Antibody mutations against a DUF4440 domain protein

The starting design is an antibody Fv that lays its third heavy-chain loop across the strands and a neighbouring helix of a DUF4440 domain-containing protein from the Bacteroidota/Chlorobiota group. All structures and outcomes here come from computational prediction, not measurement.

Target: MIEEQLKKQFQQIENNFNIAVISNKVDEIKKCITSDWVLVDSQGGIIPQEGFFKVLEQGSLTHSTMTKEILRVKVYGDIALVTGRGQNTGTWQGQPLEADEWITDVYKKENDQWLCVLTHLTPVKK

Starting design: VH: QVQLKQSGAELMKPGASVKISCKATGYTLNAAVIEWVKQRPGHGLEWIGEIFLKNQKANYNEKFKGKATLTADTSSNTAYMQLSSLTSEDSAVYYCARPIPPKYRFYIWQFFAFWGQGTSVTVSS VL: DIQLTQSPASLSASVGETVTITCRASGNTYSRIAWYQQKQGKSPQLLVYNDYKLADGVPSRFSGSGSGTQYSLKINSLQPEDFGNYYCQHSNFDSTTFGGGTKLELK

Numbering runs sequentially along each chain. Antibody residues are labelled heavy or light; unlabelled residues are the target's. Heavy Phe106 sits in a hydrophobic patch, heavy Glu50 forms a salt bridge with Lys54, and light Tyr30 rests on Ile46 and Pro48. Each mutant is made from, and compared with, the best so far, called the working design.

Q: Heavy alanine 32, grazing Gln93, goes to tyrosine, and heavy phenylalanine 52, against Gln58, to glutamine. Is binding expected to hold, rise or fall?

A: It likely holds. Heavy Tyr32 packs on Gln93 and heavy Gln52 hydrogen-bonds to the Gln58 backbone, perhaps offsetting packing lost elsewhere.

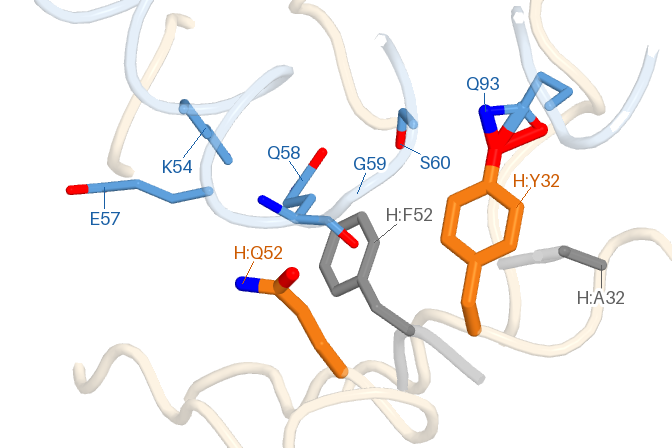
Heavy phenylalanine 52 to glutamine and alanine 32 to tyrosine near Gln58 and Gln93, with old side chains gray, new ones orange and target residues blue. Only one of the repeated predictions is pictured each time, with dashes for its possible hydrogen bonds; a bond that most other predictions lack is treated as absent in the text.

Q: Heavy asparagine 55, hydrogen-bonded to the Glu57 and Gln58 backbones, goes to glutamine. Heavy isoleucine 108, on Ile47, Pro48 and Gly51, goes to glutamine, and light tyrosine 30, on Ile46 and Pro48, to asparagine. Does the antibody become less sticky?

A: Yes, it is predicted to be far less sticky, with no reliable pose. Small amides may cover this nonpolar ridge poorly.

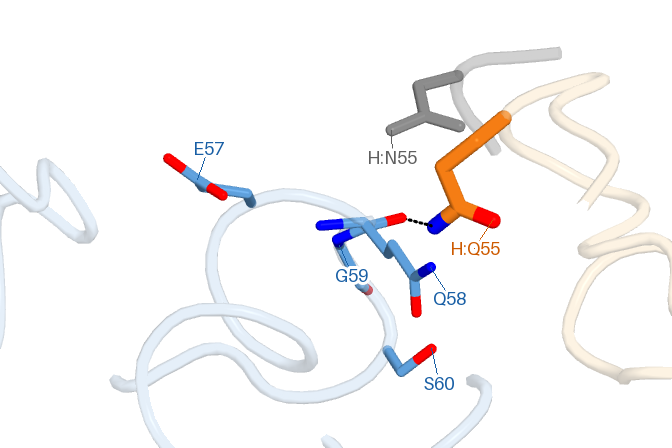
Heavy asparagine 55 to glutamine near Glu57 and Gln58.

Q: Heavy lysine 103, without steady contact, goes to arginine; heavy arginine 105, paired with Asp41 and Glu101, to lysine; and heavy phenylalanine 106, in the hydrophobic patch, to leucine. Light arginine 32, bonded to the Gly44 backbone, goes to tyrosine. Any binding penalty?

A: Yes, a predicted penalty. Heavy Lys105 lies on Trp92 and Leu97 without salt bridges, light Tyr32 loses hold, and heavy Leu106 covers less of the patch. Any of these could contribute.

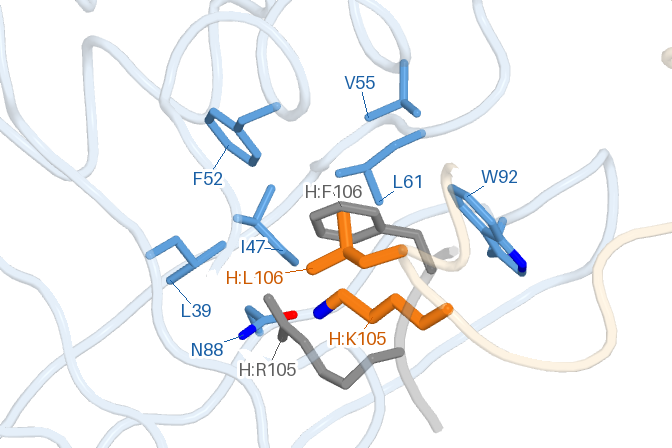
Heavy phenylalanine 106 to leucine and arginine 105 to lysine near Leu39, Phe52 and Trp92.

Q: Suppose heavy proline 102, on Trp92, goes to valine, heavy arginine 105, salt-bridged to Asp41 and Glu101, to glutamine, and light arginine 32, bonded to Gly44, to alanine. Is that an upgrade?

A: No, a large predicted downgrade, with no dependable pose. Removing two positive charges near an acidic surface may be costly.

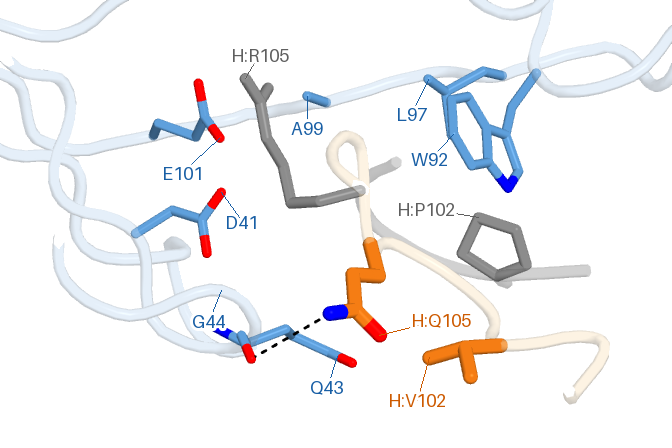
Heavy arginine 105 to glutamine and proline 102 to valine near Asp41, Trp92 and Glu101.

Q: Heavy arginine 98, brushing Gln93, goes to lysine. Light phenylalanine 93, on the helix at Glu50 and Gly51 with a backbone bond to Lys54, goes to tyrosine. Is this the better binder?

A: No, it is predicted comparable. Light Tyr93 keeps those contacts and adds Pro48, as suits a conservative swap between rings.

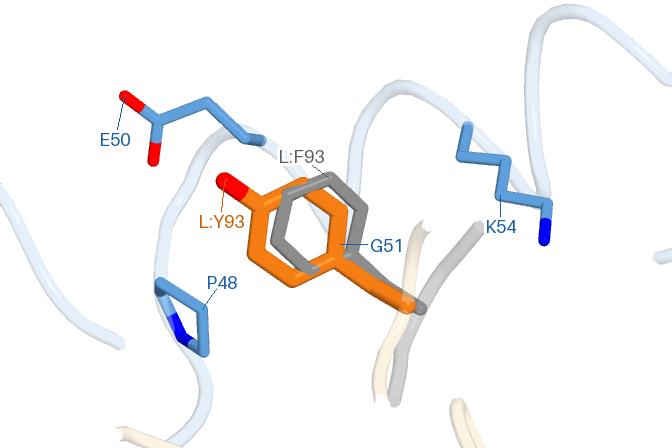
Light phenylalanine 93 to tyrosine near Pro48, Glu50, Gly51 and Lys54.

Q: Heavy alanine 31 and valine 33, both by Gln93, go to serine and isoleucine respectively. Heavy phenylalanine 106, in the patch, goes to tyrosine, and heavy isoleucine 108, on Ile47, to threonine. What should happen to binding?

A: It likely falls. Heavy Ser31 and Ile33 gain backbone hydrogen bonds, but heavy Tyr106 and Thr108 leave their nonpolar partners. Hydroxyl groups plausibly fit that surface badly.

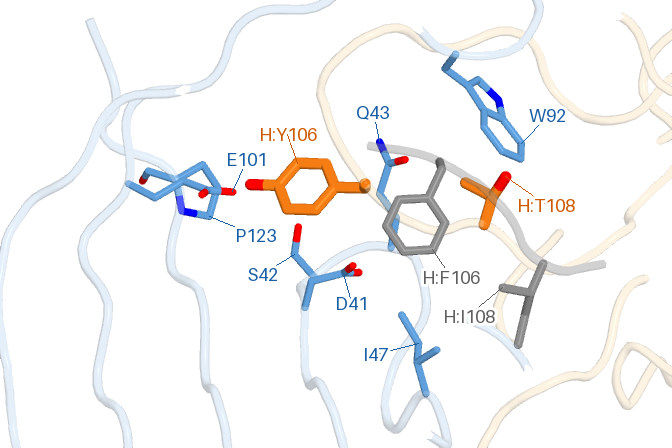
Heavy phenylalanine 106 to tyrosine and isoleucine 108 to threonine near Asp41, Gln43 and Ile47.

Q: Heavy asparagine 30, grazing Gly94 and Gln95, goes to threonine; heavy proline 102, on Trp92, to histidine; and light phenylalanine 93, on the helix, to tyrosine. Does stickiness drop?

A: No, it is predicted to rise, and this becomes the working design. Heavy His102 bonds to Trp92 through its backbone, light Tyr93 adds Pro48, and heavy Tyr104 trades Glu101 for Asp41 and Gly44. The loop may sit better, though no single mutation can take credit.

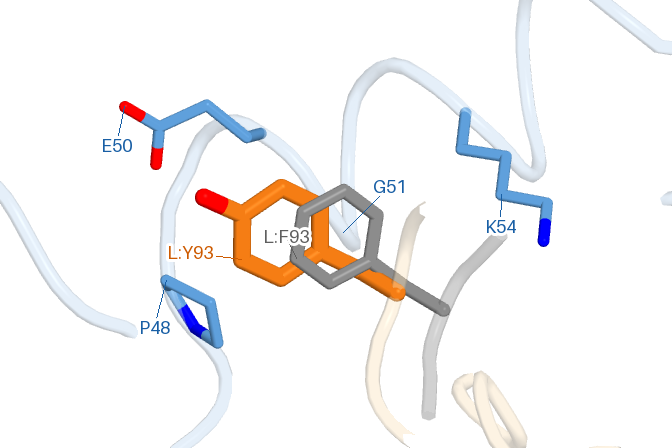
Light phenylalanine 93 to tyrosine beside Pro48 and Gly51.

Q: Heavy leucine 29, without steady contact, goes to proline; heavy phenylalanine 52, on Lys54 and Gln58, to tryptophan; and light tyrosine 93, on Pro48, Glu50 and Gly51, to arginine. Is there a cost?

A: Yes, a large predicted one. Heavy Trp52 gains a bond to Gln58, but light Arg93 loses Pro48 and Gly51. A flat ring probably covers the helix better, and the proline may also distort its loop.

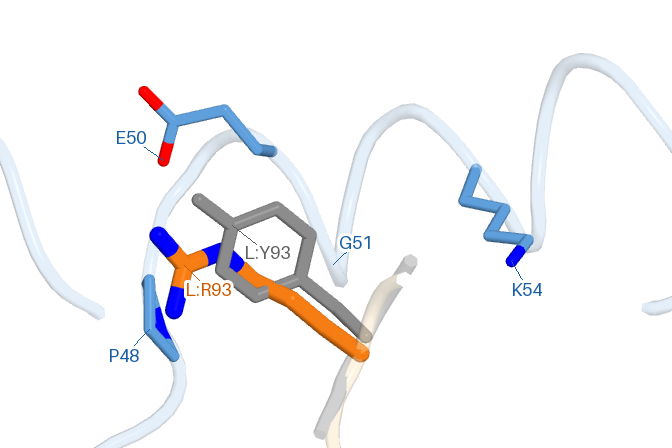
Light tyrosine 93 to arginine near Pro48, Glu50 and Gly51.

Q: Suppose heavy alanine 32 goes to proline and light threonine 29 to asparagine, neither having steady contact. Heavy arginine 105, now on Asn88, Trp92, Leu97 and Glu101, goes to histidine. An upgrade?

A: No, a predicted wash. Heavy His105 packs on Asp41 and Gln43 and makes a backbone bond to Trp92. The salt bridge to Glu101 appears replaceable.

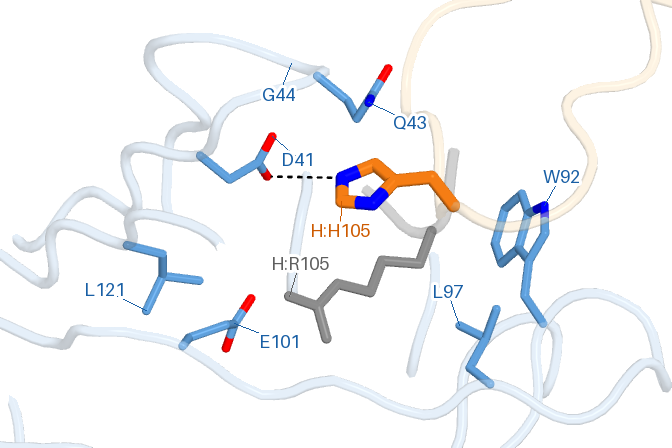
Heavy arginine 105 to histidine near Asp41, Gln43 and Trp92.

Q: Heavy lysine 54, grazing Gly59, goes to glycine, and heavy lysine 57, paired with Glu57, to leucine. Heavy lysine 103 and tyrosine 107, both by Trp92, go to serine. Does this mutant bind better?

A: No, it is predicted comparable. The new residues make glancing contact at most, while heavy Phe106 gains Ile47 and Val55. The replaced side chains seem dispensable.

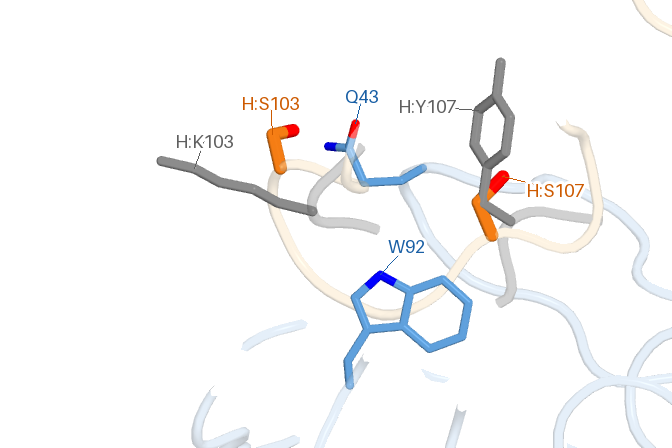
Heavy tyrosine 107 and lysine 103 to serine near Gln43 and Trp92.

Q: Heavy asparagine 55, bonded to Glu57 and Gln58, goes to valine; heavy tyrosine 104, bonded to Asp41 and Gly44, to histidine; heavy arginine 105, paired with Glu101, to glutamine; and heavy phenylalanine 106, in the patch, to leucine. Is binding kept, gained or lost?

A: Much is likely lost. Those polar links vanish, and heavy Leu106 misses Leu39 and Phe52, so the losses probably compound.

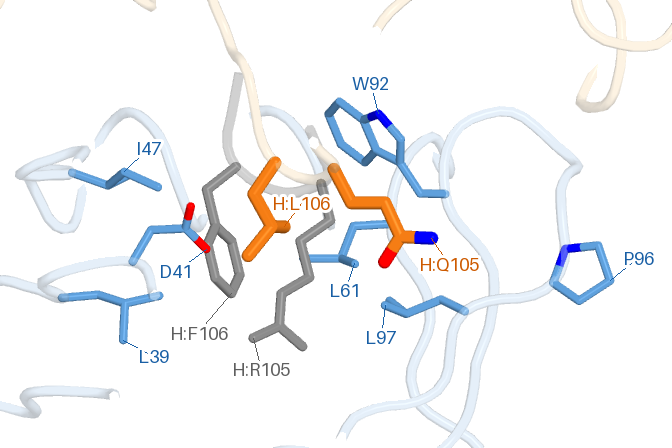
Heavy phenylalanine 106 to leucine and arginine 105 to glutamine near Leu39, Ile47 and Trp92.

Q: Heavy alanine 31, now without steady contact, goes to serine, and heavy histidine 102, backbone-bonded to Trp92, to proline. Is the antibody less sticky?

A: Yes, as modelled. Heavy Ser31 meets Gln93, heavy Pro102 packs on Trp92 without the bond, and heavy Tyr104 returns to Glu101. In this setting the loop may seat less well.

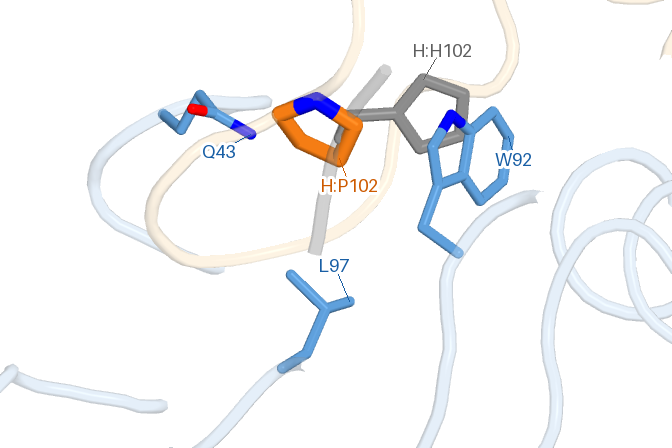
Heavy histidine 102 to proline near Trp92, with the old binder laid onto the new pose.

Q: Heavy proline 101, without steady contact, goes to isoleucine; heavy histidine 102, bonded to Trp92, to proline; heavy arginine 105, on Trp92 and Glu101, to histidine; and heavy tyrosine 107, on Trp92, to serine. Any penalty?

A: None; it is a predicted bonus, and the new working design. The pose shifts: heavy Ile101 reaches Gln93, heavy His105 meets Gln43, and heavy Phe106 adds Ile47 and Trp92. The value of heavy Pro102 apparently depends on its neighbours.

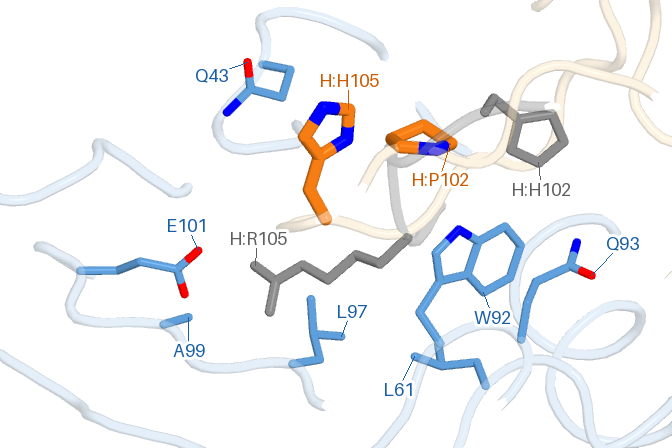
Heavy arginine 105 to histidine and histidine 102 to proline near Gln43 and Trp92.

Q: Suppose heavy phenylalanine 106, in the patch, goes to lysine, and heavy tryptophan 109, brushing Ile46 and Ile47, to proline. Light arginine 32, skimming Gly44 to Ile46, goes to lysine, and light tyrosine 93, on the helix, to isoleucine. An upgrade?

A: No, a steep predicted downgrade, without a trustworthy pose. Three rings disappear, and burying a charge in the patch is probably unfavorable.

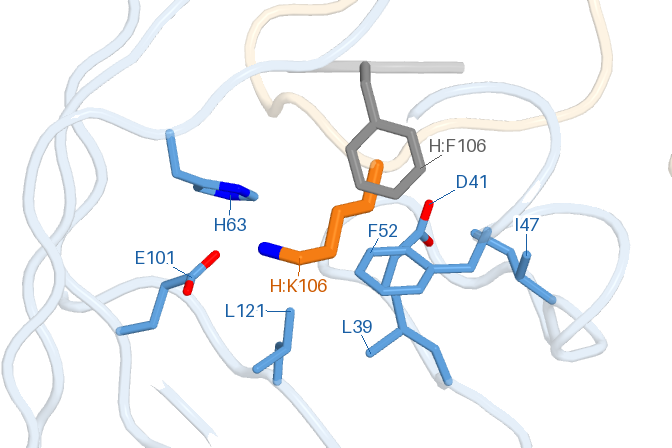
Heavy phenylalanine 106 to lysine near Leu39, Ile47 and Phe52.

Q: Heavy alanine 32, grazing Gln93, goes to proline, and light arginine 32, skimming Gly44 to Ile46, to lysine. Is this the better binder?

A: Yes, it is predicted better and becomes the working design. Heavy Pro32 packs on Gln93, heavy His105 gains a backbone bond to Trp92, and heavy Trp109 settles on Ile47. Light Lys32 makes little contact, so any benefit from it may be indirect.

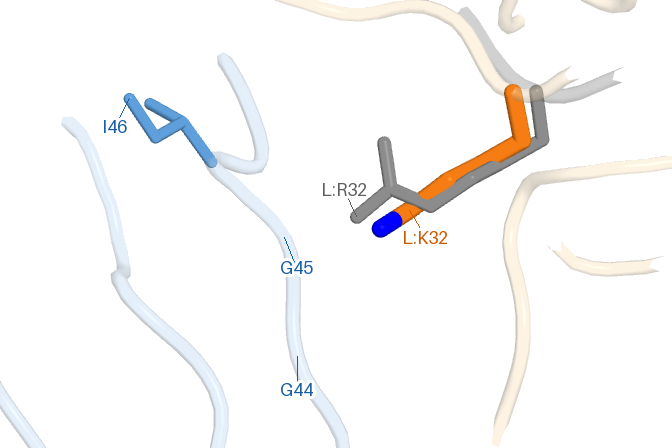
Light arginine 32 to lysine near Gly44, Gly45 and Ile46.

Q: Heavy glutamate 50, paired with Lys54, goes to tyrosine; heavy tryptophan 109, on Gly45 and Ile47, to glutamate; and light lysine 32, grazing Gly44 and Gly45, to asparagine. Will binding hold, rise or fall?

A: It likely falls sharply, and no credible pose emerges. Removing a salt bridge and putting an acid against nonpolar surface could both hurt.

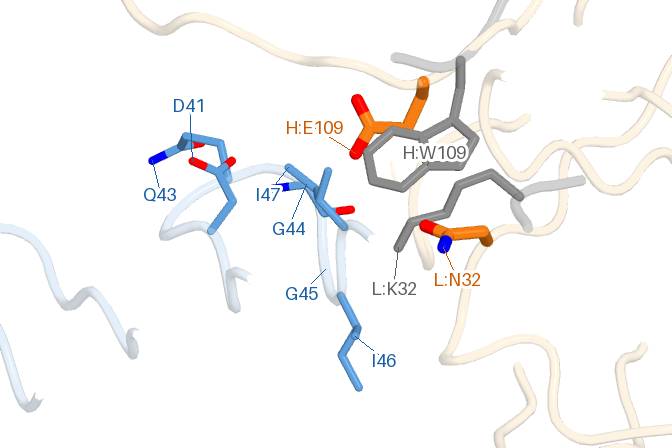
Heavy tryptophan 109 to glutamate and light lysine 32 to asparagine near Gly44, Gly45 and Ile47.

The best design overall carries heavy Thr30, Pro32, Ile101, His105 and Ser107 with light Lys32 and Tyr93. It has a confidently modelled interface and is predicted to bind far better than the start.

Final design: VH: QVQLKQSGAELMKPGASVKISCKATGYTLTAPVIEWVKQRPGHGLEWIGEIFLKNQKANYNEKFKGKATLTADTSSNTAYMQLSSLTSEDSAVYYCARPIIPKYHFSIWQFFAFWGQGTSVTVSS VL: DIQLTQSPASLSASVGETVTITCRASGNTYSKIAWYQQKQGKSPQLLVYNDYKLADGVPSRFSGSGSGTQYSLKINSLQPEDFGNYYCQHSNYDSTTFGGGTKLELK

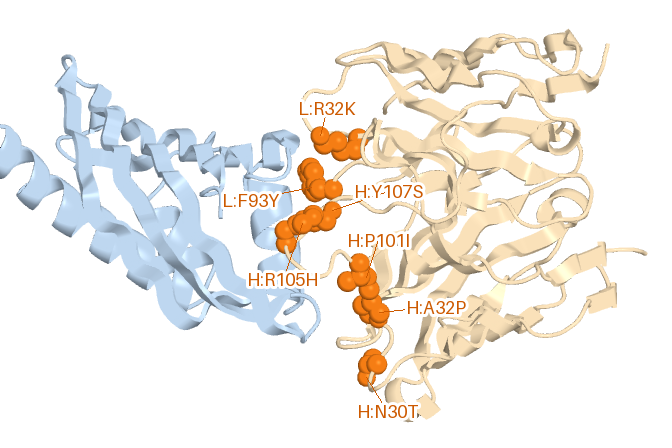
The final complex, with the target pale blue, the antibody pale orange and side chains that differ from the start as orange spheres.

Mutations always came in groups, so lessons about single positions are inferences. The predictions favor phenylalanine at heavy 106, against Leu39, Ile47, Phe52, Val55, Leu61 and Trp92. Around it they favor nonpolar cover of Gly45 to Gly51 by heavy Ile108, heavy Trp109, light Tyr30 and an aromatic ring at light 93. Heavy Glu50 keeps its salt bridge to Lys54, beside which heavy Phe52 packs. At Trp92 and Gln93, they favor packing by heavy Pro32 and Ile101, with backbone hydrogen bonds from heavy Pro102 and His105.

The mutations to avoid are those seen only in mutants predicted worse: leucine, tyrosine or lysine at heavy 106, polar residues at heavy 108, glutamine or lysine at heavy 105, loss of the ring at heavy 109 or light 93, and loss of the positive charge at light 32.